Interviewer: The starting design is a nanobody against a SnoaL-like domain protein from Erythrobacteraceae.

The target sequence: MSIDQFAKDFTAAVREDRADDYTAMWADDIVSCEPGEGPMSRCEGREQLQQKHDWWNANAEVHSFECAGPYVVGDQFAVNYSMDVTMDGERNEFHETAIYTVRDGKIAEERFFYPTGE

The starting nanobody: EVKLVESGGGLVQPGGSLRLSCAASGFTLNFYKVGWYRQTPGKQRDLVADIDLFGYDKYGDSVKGRFTISRDNTKNTVYLQMNSLKPEDTAVYYCAAFYSSNSDYDYWGQGTQVTVSS

This is the structural model for those sequences.
Amino acid sequence: MSIDQFAKDFTAAVREDRADDYTAMWADDIVSCEPGEGPMSRCEGREQLQQKHDWWNANAEVHSFECAGPYVVGDQFAVNYSMDVTMDGERNEFHETAIYTVRDGKIAEERFFYPTGE
Amino acid sequence: EVKLVESGGGLVQPGGSLRLSCAASGFTLNFYKVGWYRQTPGKQRDLVADIDLFGYDKYGDSVKGRFTISRDNTKNTVYLQMNSLKPEDTAVYYCAAFYSSNSDYDYWGQGTQVTVSS
Repeated sequence: MSIDQFAKDFTAAVREDRADDYTAMWADDIVSCEPGEGPMSRCEGREQLQQKHDWWNANAEVHSFECAGPYVVGDQFAVNYSMDVTMDGERNEFHETAIYTVRDGKIAEERFFYPTGE
Repeated sequence: EVKLVESGGGLVQPGGSLRLSCAASGFTLNFYKVGWYRQTPGKQRDLVADIDLFGYDKYGDSVKGRFTISRDNTKNTVYLQMNSLKPEDTAVYYCAAFYSSNSDYDYWGQGTQVTVSS
């Protein structure tokens, strides 16, 4: 499967909230990075990353979710996410860019970018 | 046994500093928002500061700029650095850990007294 088709399939699975499909595309040793400095700002391996997703599912009420992309360059692709979420009783819009690195037909790394103030 | 233990309270002069610690045993704080709350006799517990699992912090208006919350993931511990202490900061300080918006997994410490007086 080409990286172009892989990125399209991954992005479609995320857009449609098909978790079984997009988590199957994770490498066993996937690394997930966010800009923060908390314990879950870096997850290593499928188990830790699944725990972060489980936390999100338990704590976030998603009102809308949009993906722009994928945008493929070499062995990486970017997706821009926009979402309207209630968390801890507060409703906010979030905008972030994710860059995914593909290795051996799996997502080896995901790295998220968003403002960290406030 | 699962518990949170606060330490670092005591008597301090106005303008002084204290650092409170909240150590978890029997579970990891990695997936928890951890907060410091304070209570004076006859009043409700007020939020002082909290820090989420990504390291993003939030402060009550009366302590913003004077108090700093932080977490040390290697020690399973959250800290509250209290600077420029005032008599109105006198209270019992409680640590609490929150897993999700429902309260099924919430833990509270026993509290530590902070007294700011000449």

How does it sit on the target?

Designer: All structures and outcomes here come from computation, with nothing measured in the laboratory. Numbering is sequential along each chain and follows no antibody scheme.

The binder's CDR2 lies along a target loop running from E34 to S41. Binder L53 and F54 hydrogen-bond to that loop through their backbones and rest against target M40 and the helical residue W55, while binder Y56 reaches target G36, Y114 and T116. In CDR1, N30 and F31 meet target M40, and K33 forms a salt bridge with target D88. Framework residues R71 and N73 lean on target P39. In CDR3, Y99 and S101 engage the helical surface around target W55 and N59.

Interviewer: Each design is compared with its parent, the best so far. What does F54→Q + Y56→Q do?

Designer: It is predicted to bind worse. In the parent, F54 lies against target E34, M40, K52 and W55, and Y56 against G36 and T116. With both glutamines, the binder cannot be placed reliably. Flexible polar chains probably replace those broad rings poorly, though neither substitution can be blamed individually.

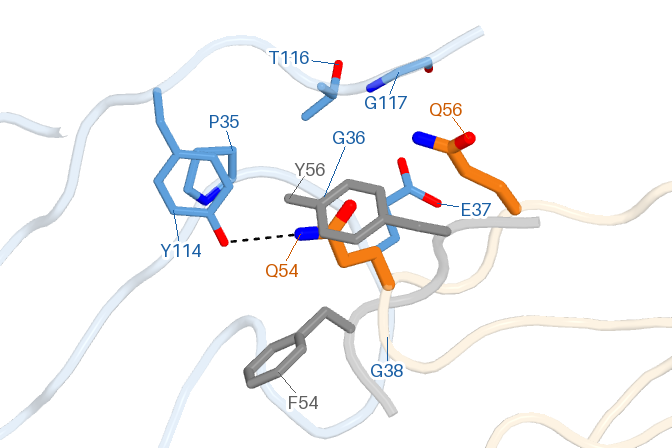
F54→Q + Y56→Q near target G36, E37, Y114 and T116, with old side chains gray, new ones orange and target residues blue. Throughout, dashed lines are the polar contacts of just the one model drawn; a bond that most other predictions lack is treated as absent in the text.

Interviewer: What about Y56→F?

Designer: The modelled interface improves, and this becomes the parent. Tyrosine hydrogen-bonds to target Y114 and the backbone of G36. Phenylalanine gives up those bonds, keeps the packing against G36 and T116, and extends it to P35 and Y114. I infer that a well-seated nonpolar ring suits this patch more than a hydroxyl does.

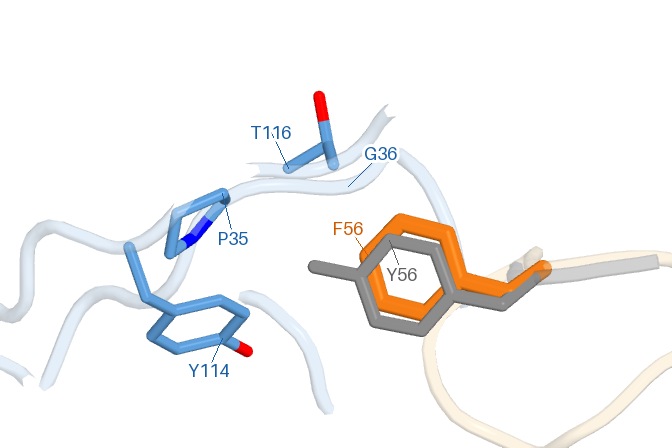
Y56→F beside target P35, G36, Y114 and T116.

Interviewer: And K33→N + F56→G?

Designer: That is expected to reduce affinity sharply. Neutral asparagine cannot keep the salt bridge to target D88, and glycine has no side chain to cover the patch around P35 and Y114. No dependable bound arrangement emerges, and either loss could be responsible.

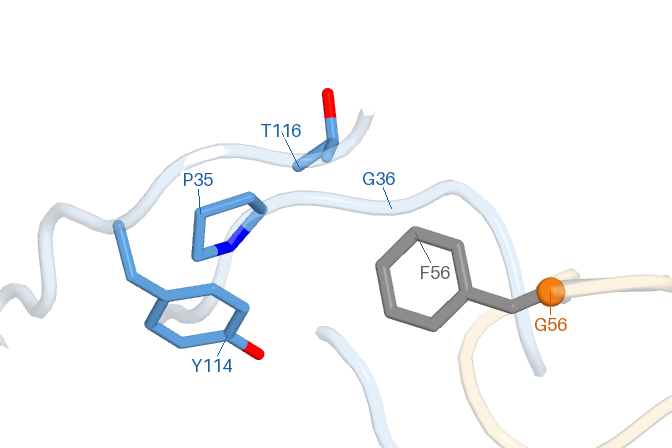
F56→G laid onto the parent's pose, near target P35, G36, Y114 and T116.

Interviewer: How does F54→M fare?

Designer: It is predicted to bind far more weakly. The parent's ring sits between the target's loop, at E34 and M40, and its helical residues K52 and W55. Methionine's contacts are uncertain because the binder has no clear placement. Since it is also hydrophobic, the result suggests that the flat, rigid shape of phenylalanine matters.

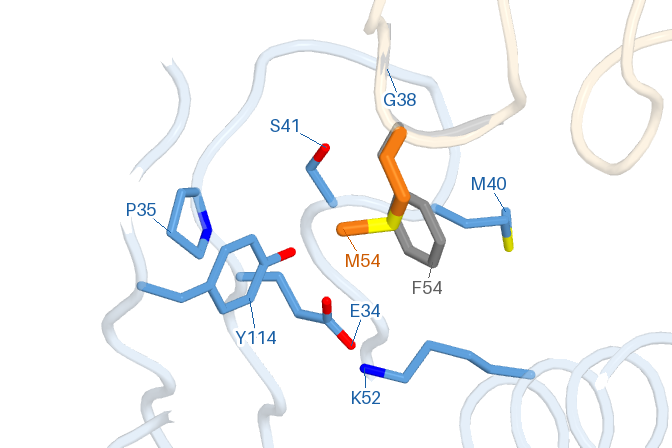
F54→M laid onto the parent's pose, among target E34, M40, S41 and K52.

Interviewer: What happens next door, with L53→M?

Designer: The design underperforms in silico. Methionine keeps leucine's backbone hydrogen bond with target M40 and its packing against M40 and W55, so the contacts don't explain the difference. Ordering a more flexible side chain may carry a cost.

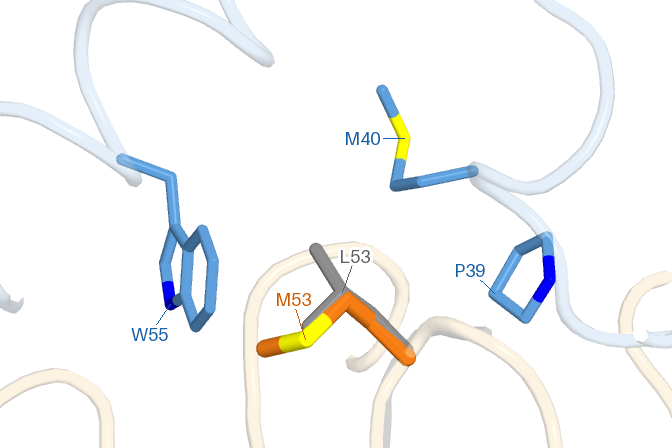
L53→M beside target P39, M40 and W55.

Interviewer: In CDR3, what does S100→Q do?

Designer: The modelled interface deteriorates badly. Serine hydrogen-bonds to the backbone of target A58, whereas the glutamine design has no trustworthy binding geometry. Its longer side chain may be hard to accommodate so close to the helix.

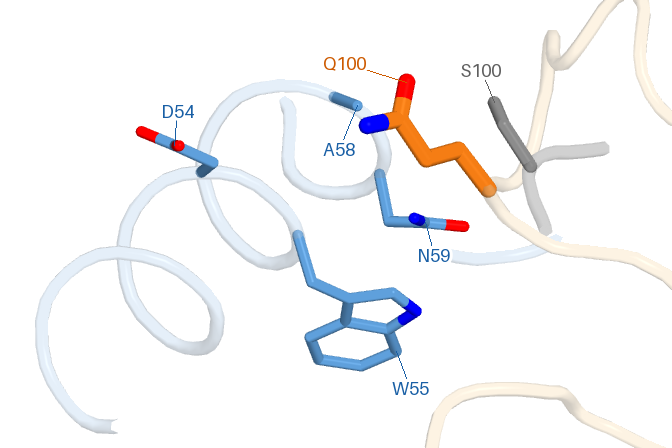
S100→Q laid onto the parent's pose, near target D54, W55, A58 and N59.

Interviewer: And Y99→L + S101→A?

Designer: The pair is predicted to bind much worse. In the parent, Y99 rests on target W55 and makes backbone hydrogen bonds to W55 and N59, while S101 sits against D88. The substitutions remove an aromatic ring and both hydroxyls, leaving the binder's position unresolved. This comparison cannot separate their effects.

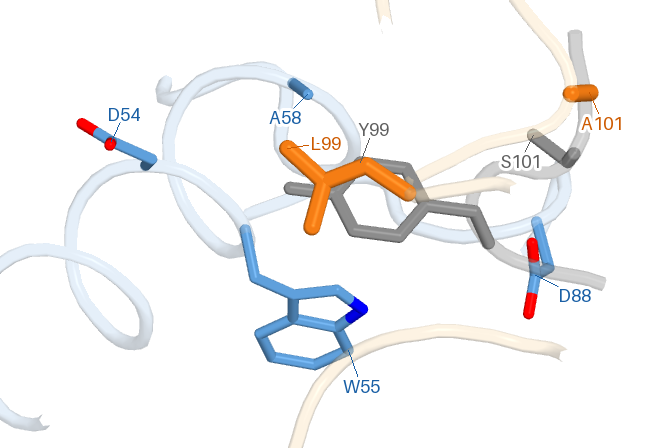
Y99→L + S101→A near target D54, W55, A58 and D88.

Interviewer: What about Y99→R?

Designer: It greatly underperforms in silico, with no reliable complex to inspect. Arginine is large too, but it puts a flexible, charged chain where tyrosine lies against target W55. That tryptophan plausibly prefers a neutral aromatic neighbour.

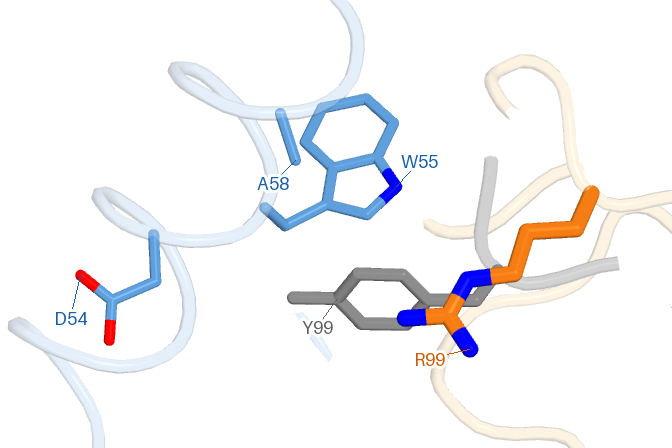
Y99→R near target D54, W55 and A58.

Interviewer: Back in CDR2, how does F56→V compare?

Designer: It is predicted to bind much more weakly, and how it would dock is unclear. Valine is nonpolar but short and branched, so it probably cannot span target P35, G36, Y114 and T116 as the ring does.

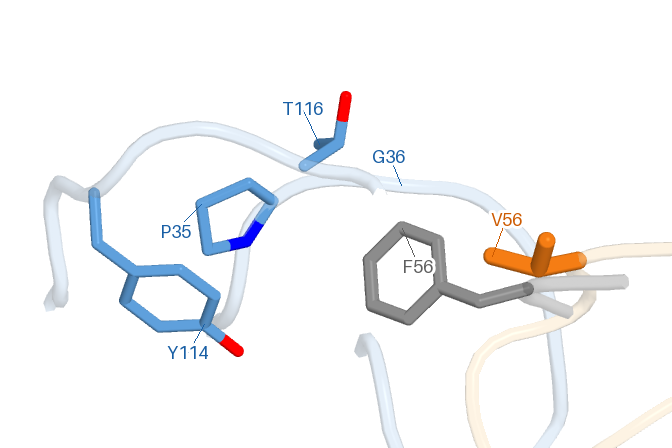
F56→V with target P35, G36, Y114 and T116.

Interviewer: What does S101→A do alone?

Designer: It is expected to reduce affinity greatly. Serine lies against target D88, and with alanine the binder has no well-defined placement. Only a hydroxyl is removed, which suggests that this spot needs a polar group. It also means that the earlier pair tells us little about Y99→L itself.

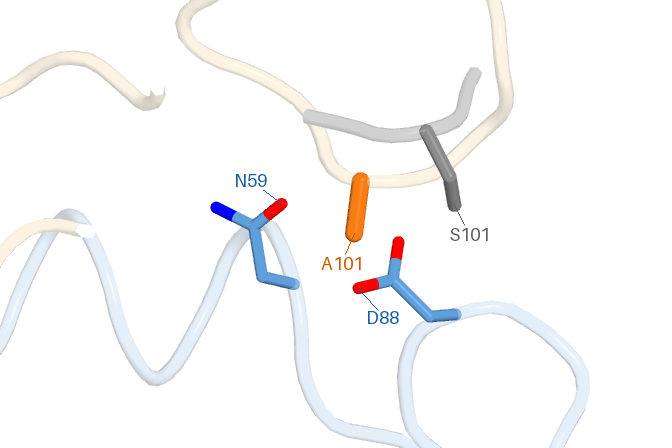
S101→A near target N59 and D88.

Interviewer: Turning to CDR1, what about F31→T?

Designer: It is predicted to bind far better and becomes the parent, carrying F56 with it. Phenylalanine contacts target M40 and Q51, while threonine keeps only M40. The hydrogen bond from binder S100 to target A58 also disappears, so the contacts don't account for the gain. Perhaps a smaller, more polar residue lets the surrounding loops settle more comfortably.

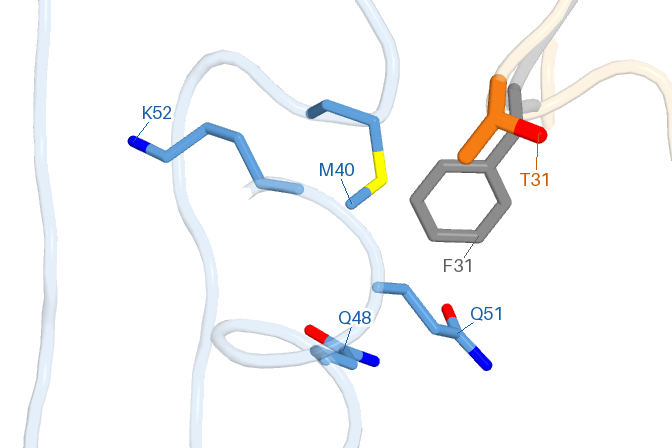
F31→T with target M40, Q48, Q51 and K52.

Interviewer: What is the effect of G55→D?

Designer: The modelled interface deteriorates sharply. Glycine only grazes target E37 and G38, whereas aspartate presses against them. Binder F54 also gains packing against target S41, and binder S100 regains its bond to A58, so added contacts need not mean a better design. Repulsion from E37 may contribute, as may crowding or the loss of glycine's backbone freedom.

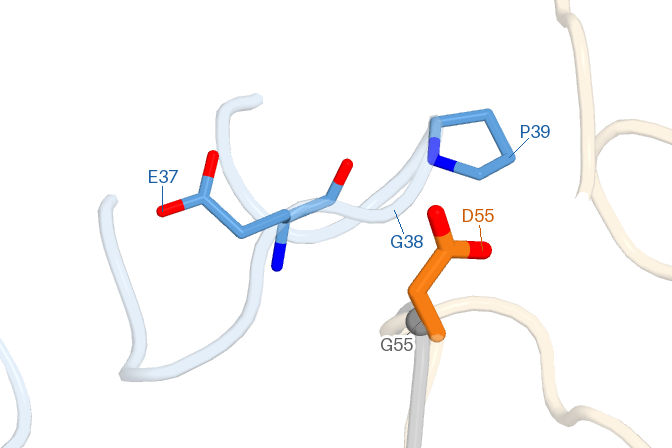
G55→D beside target E37, G38 and P39.

Interviewer: And G55→H + Y99→L?

Designer: That design is predicted to bind far worse, and its bound position is uncertain. Histidine adds bulk beside target E37 and G38, while leucine replaces a ring that, in this parent, covers W55 and A58. Both are plausible causes, and neither is isolated.

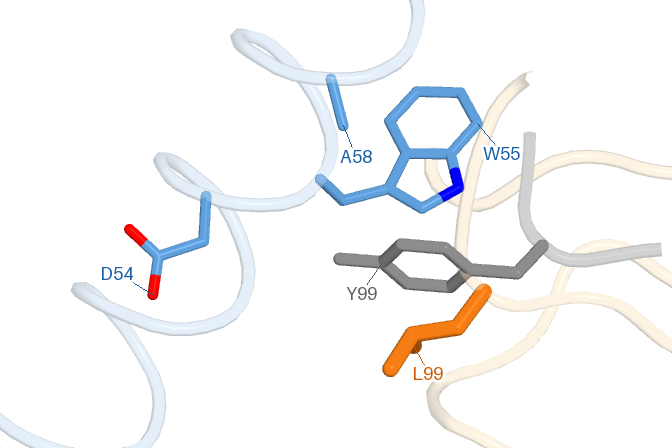
Y99→L near target D54, W55 and A58.

Interviewer: How about Y32→H?

Designer: It underperforms the parent in silico. Neither residue makes a lasting contact with the target, but neighbouring binder T31 loses its contact with target M40. The tyrosine may therefore help indirectly, by holding CDR1 in shape.

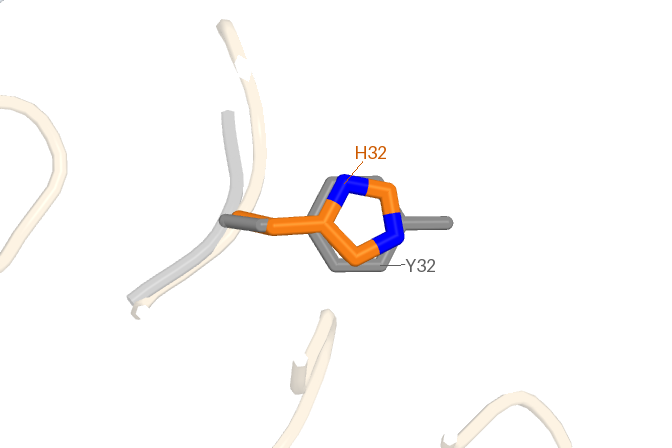
Y32→H, with no target residue close enough to be drawn.

Interviewer: What does T31→F + L53→P give?

Designer: It is expected to reduce affinity substantially. F31 regains target Q51 and adds a backbone hydrogen bond to W55, and proline keeps leucine's contacts with M40 and W55. Elsewhere, binder F56 loses target P35, and binder K58 forms a salt bridge with target D88, which also comes close to the like charge of binder D50. The binder may be shifting unfavorably. Restoring F31 reverses an earlier large gain, so proline's own share is unknown.

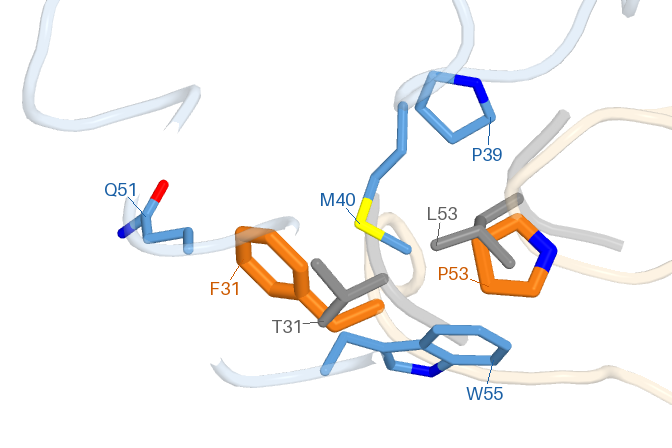
T31→F + L53→P with target P39, M40, Q51 and W55.

Interviewer: And F98→K + S100→N?

Designer: This design is predicted to bind more tightly, and both substitutions are carried forward. F98 has no persistent target contact, and lysine only brushes target D88. S100 merely skims target A58 and N59, whereas asparagine hydrogen-bonds to the A58 backbone. Binder N102 also gains bonds to the backbones of target N59 and D88. A fuller polar network around CDR3 probably helps, but the credit belongs to the pair.

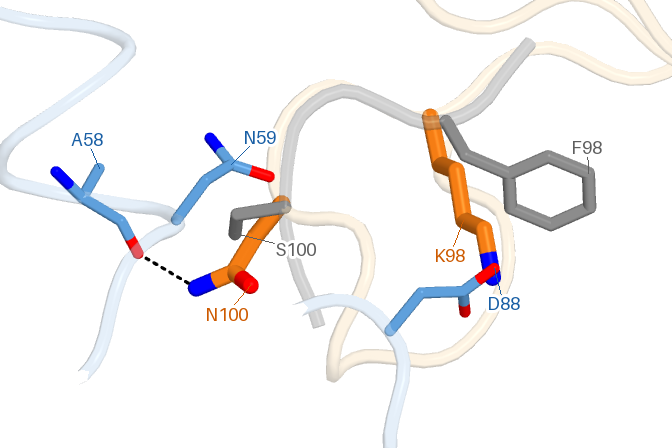
F98→K + S100→N near target A58, N59 and D88.

Interviewer: What does F56→Y do in this background?

Designer: It is predicted to bind much worse. Phenylalanine covers target P35, G36, Y114 and T116, and with the hydroxyl restored there is no convincing docked arrangement. The direction agrees with the earlier comparison of these residues. The hydroxyl may disturb the ring's seating or be costly to strip of water.

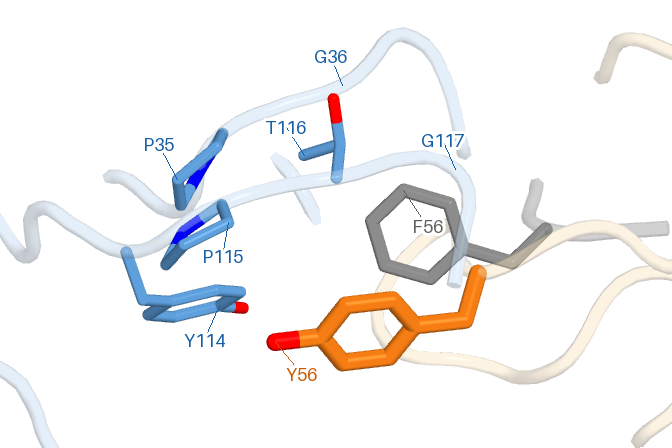
F56→Y near target P35, G36, Y114 and T116.

Interviewer: What about G55→I?

Designer: It underperforms heavily in silico. Glycine lies just within reach of target E37 and G38, while the isoleucine design cannot be positioned with confidence. Since uncharged isoleucine and acidic aspartate both fare poorly, limited room or a backbone shape that needs glycine is a likelier shared explanation than charge.

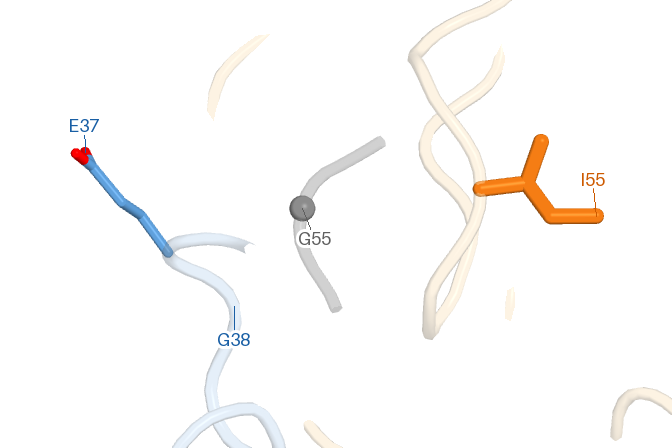
G55→I laid onto the parent's pose, beside target E37 and G38.

Interviewer: Which design ranks highest overall?

Designer: The one carrying F31→T + Y56→F + F98→K + S100→N. It is predicted to bind far better than the start, and its interface is modelled with confidence.

Its sequence: EVKLVESGGGLVQPGGSLRLSCAASGFTLNTYKVGWYRQTPGKQRDLVADIDLFGFDKYGDSVKGRFTISRDNTKNTVYLQMNSLKPEDTAVYYCAAKYNSNSDYDYWGQGTQVTVSS

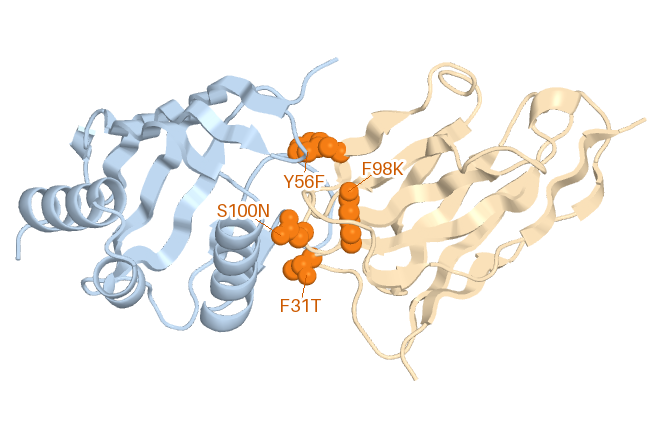
The whole final complex, with the target pale blue, the binder pale orange and side chains that differ from the start as orange spheres.

Interviewer: So what does this target want from a binder?

Designer: The predictions favor a hydrophobic CDR2 whose backbone pairs with the target's E34 to S41 loop. That means leucine at 53 against target M40 and W55, phenylalanine at 54 between loop and helix, glycine at 55, and phenylalanine at 56 over target P35, G36, Y114 and T116.

In CDR3, they favor tyrosine at 99 on target W55, followed by compact polar residues, N100, S101 and N102, that hydrogen-bond to target A58, N59 and D88. Binder K98 and N100 are supported only as a pair. In CDR1, they favor a small threonine at 31 beside target M40 and tyrosine at 32. Binder K33 keeps its salt bridge to target D88, although its separate value is untested.

They argue against methionine at 53 or 54, a side chain at 55, a short side chain or an added hydroxyl at 56, and a bulky ring at 31. In CDR3, the substitutions to avoid are arginine at 99, the longer glutamine at 100, and alanine in place of the serine at 101.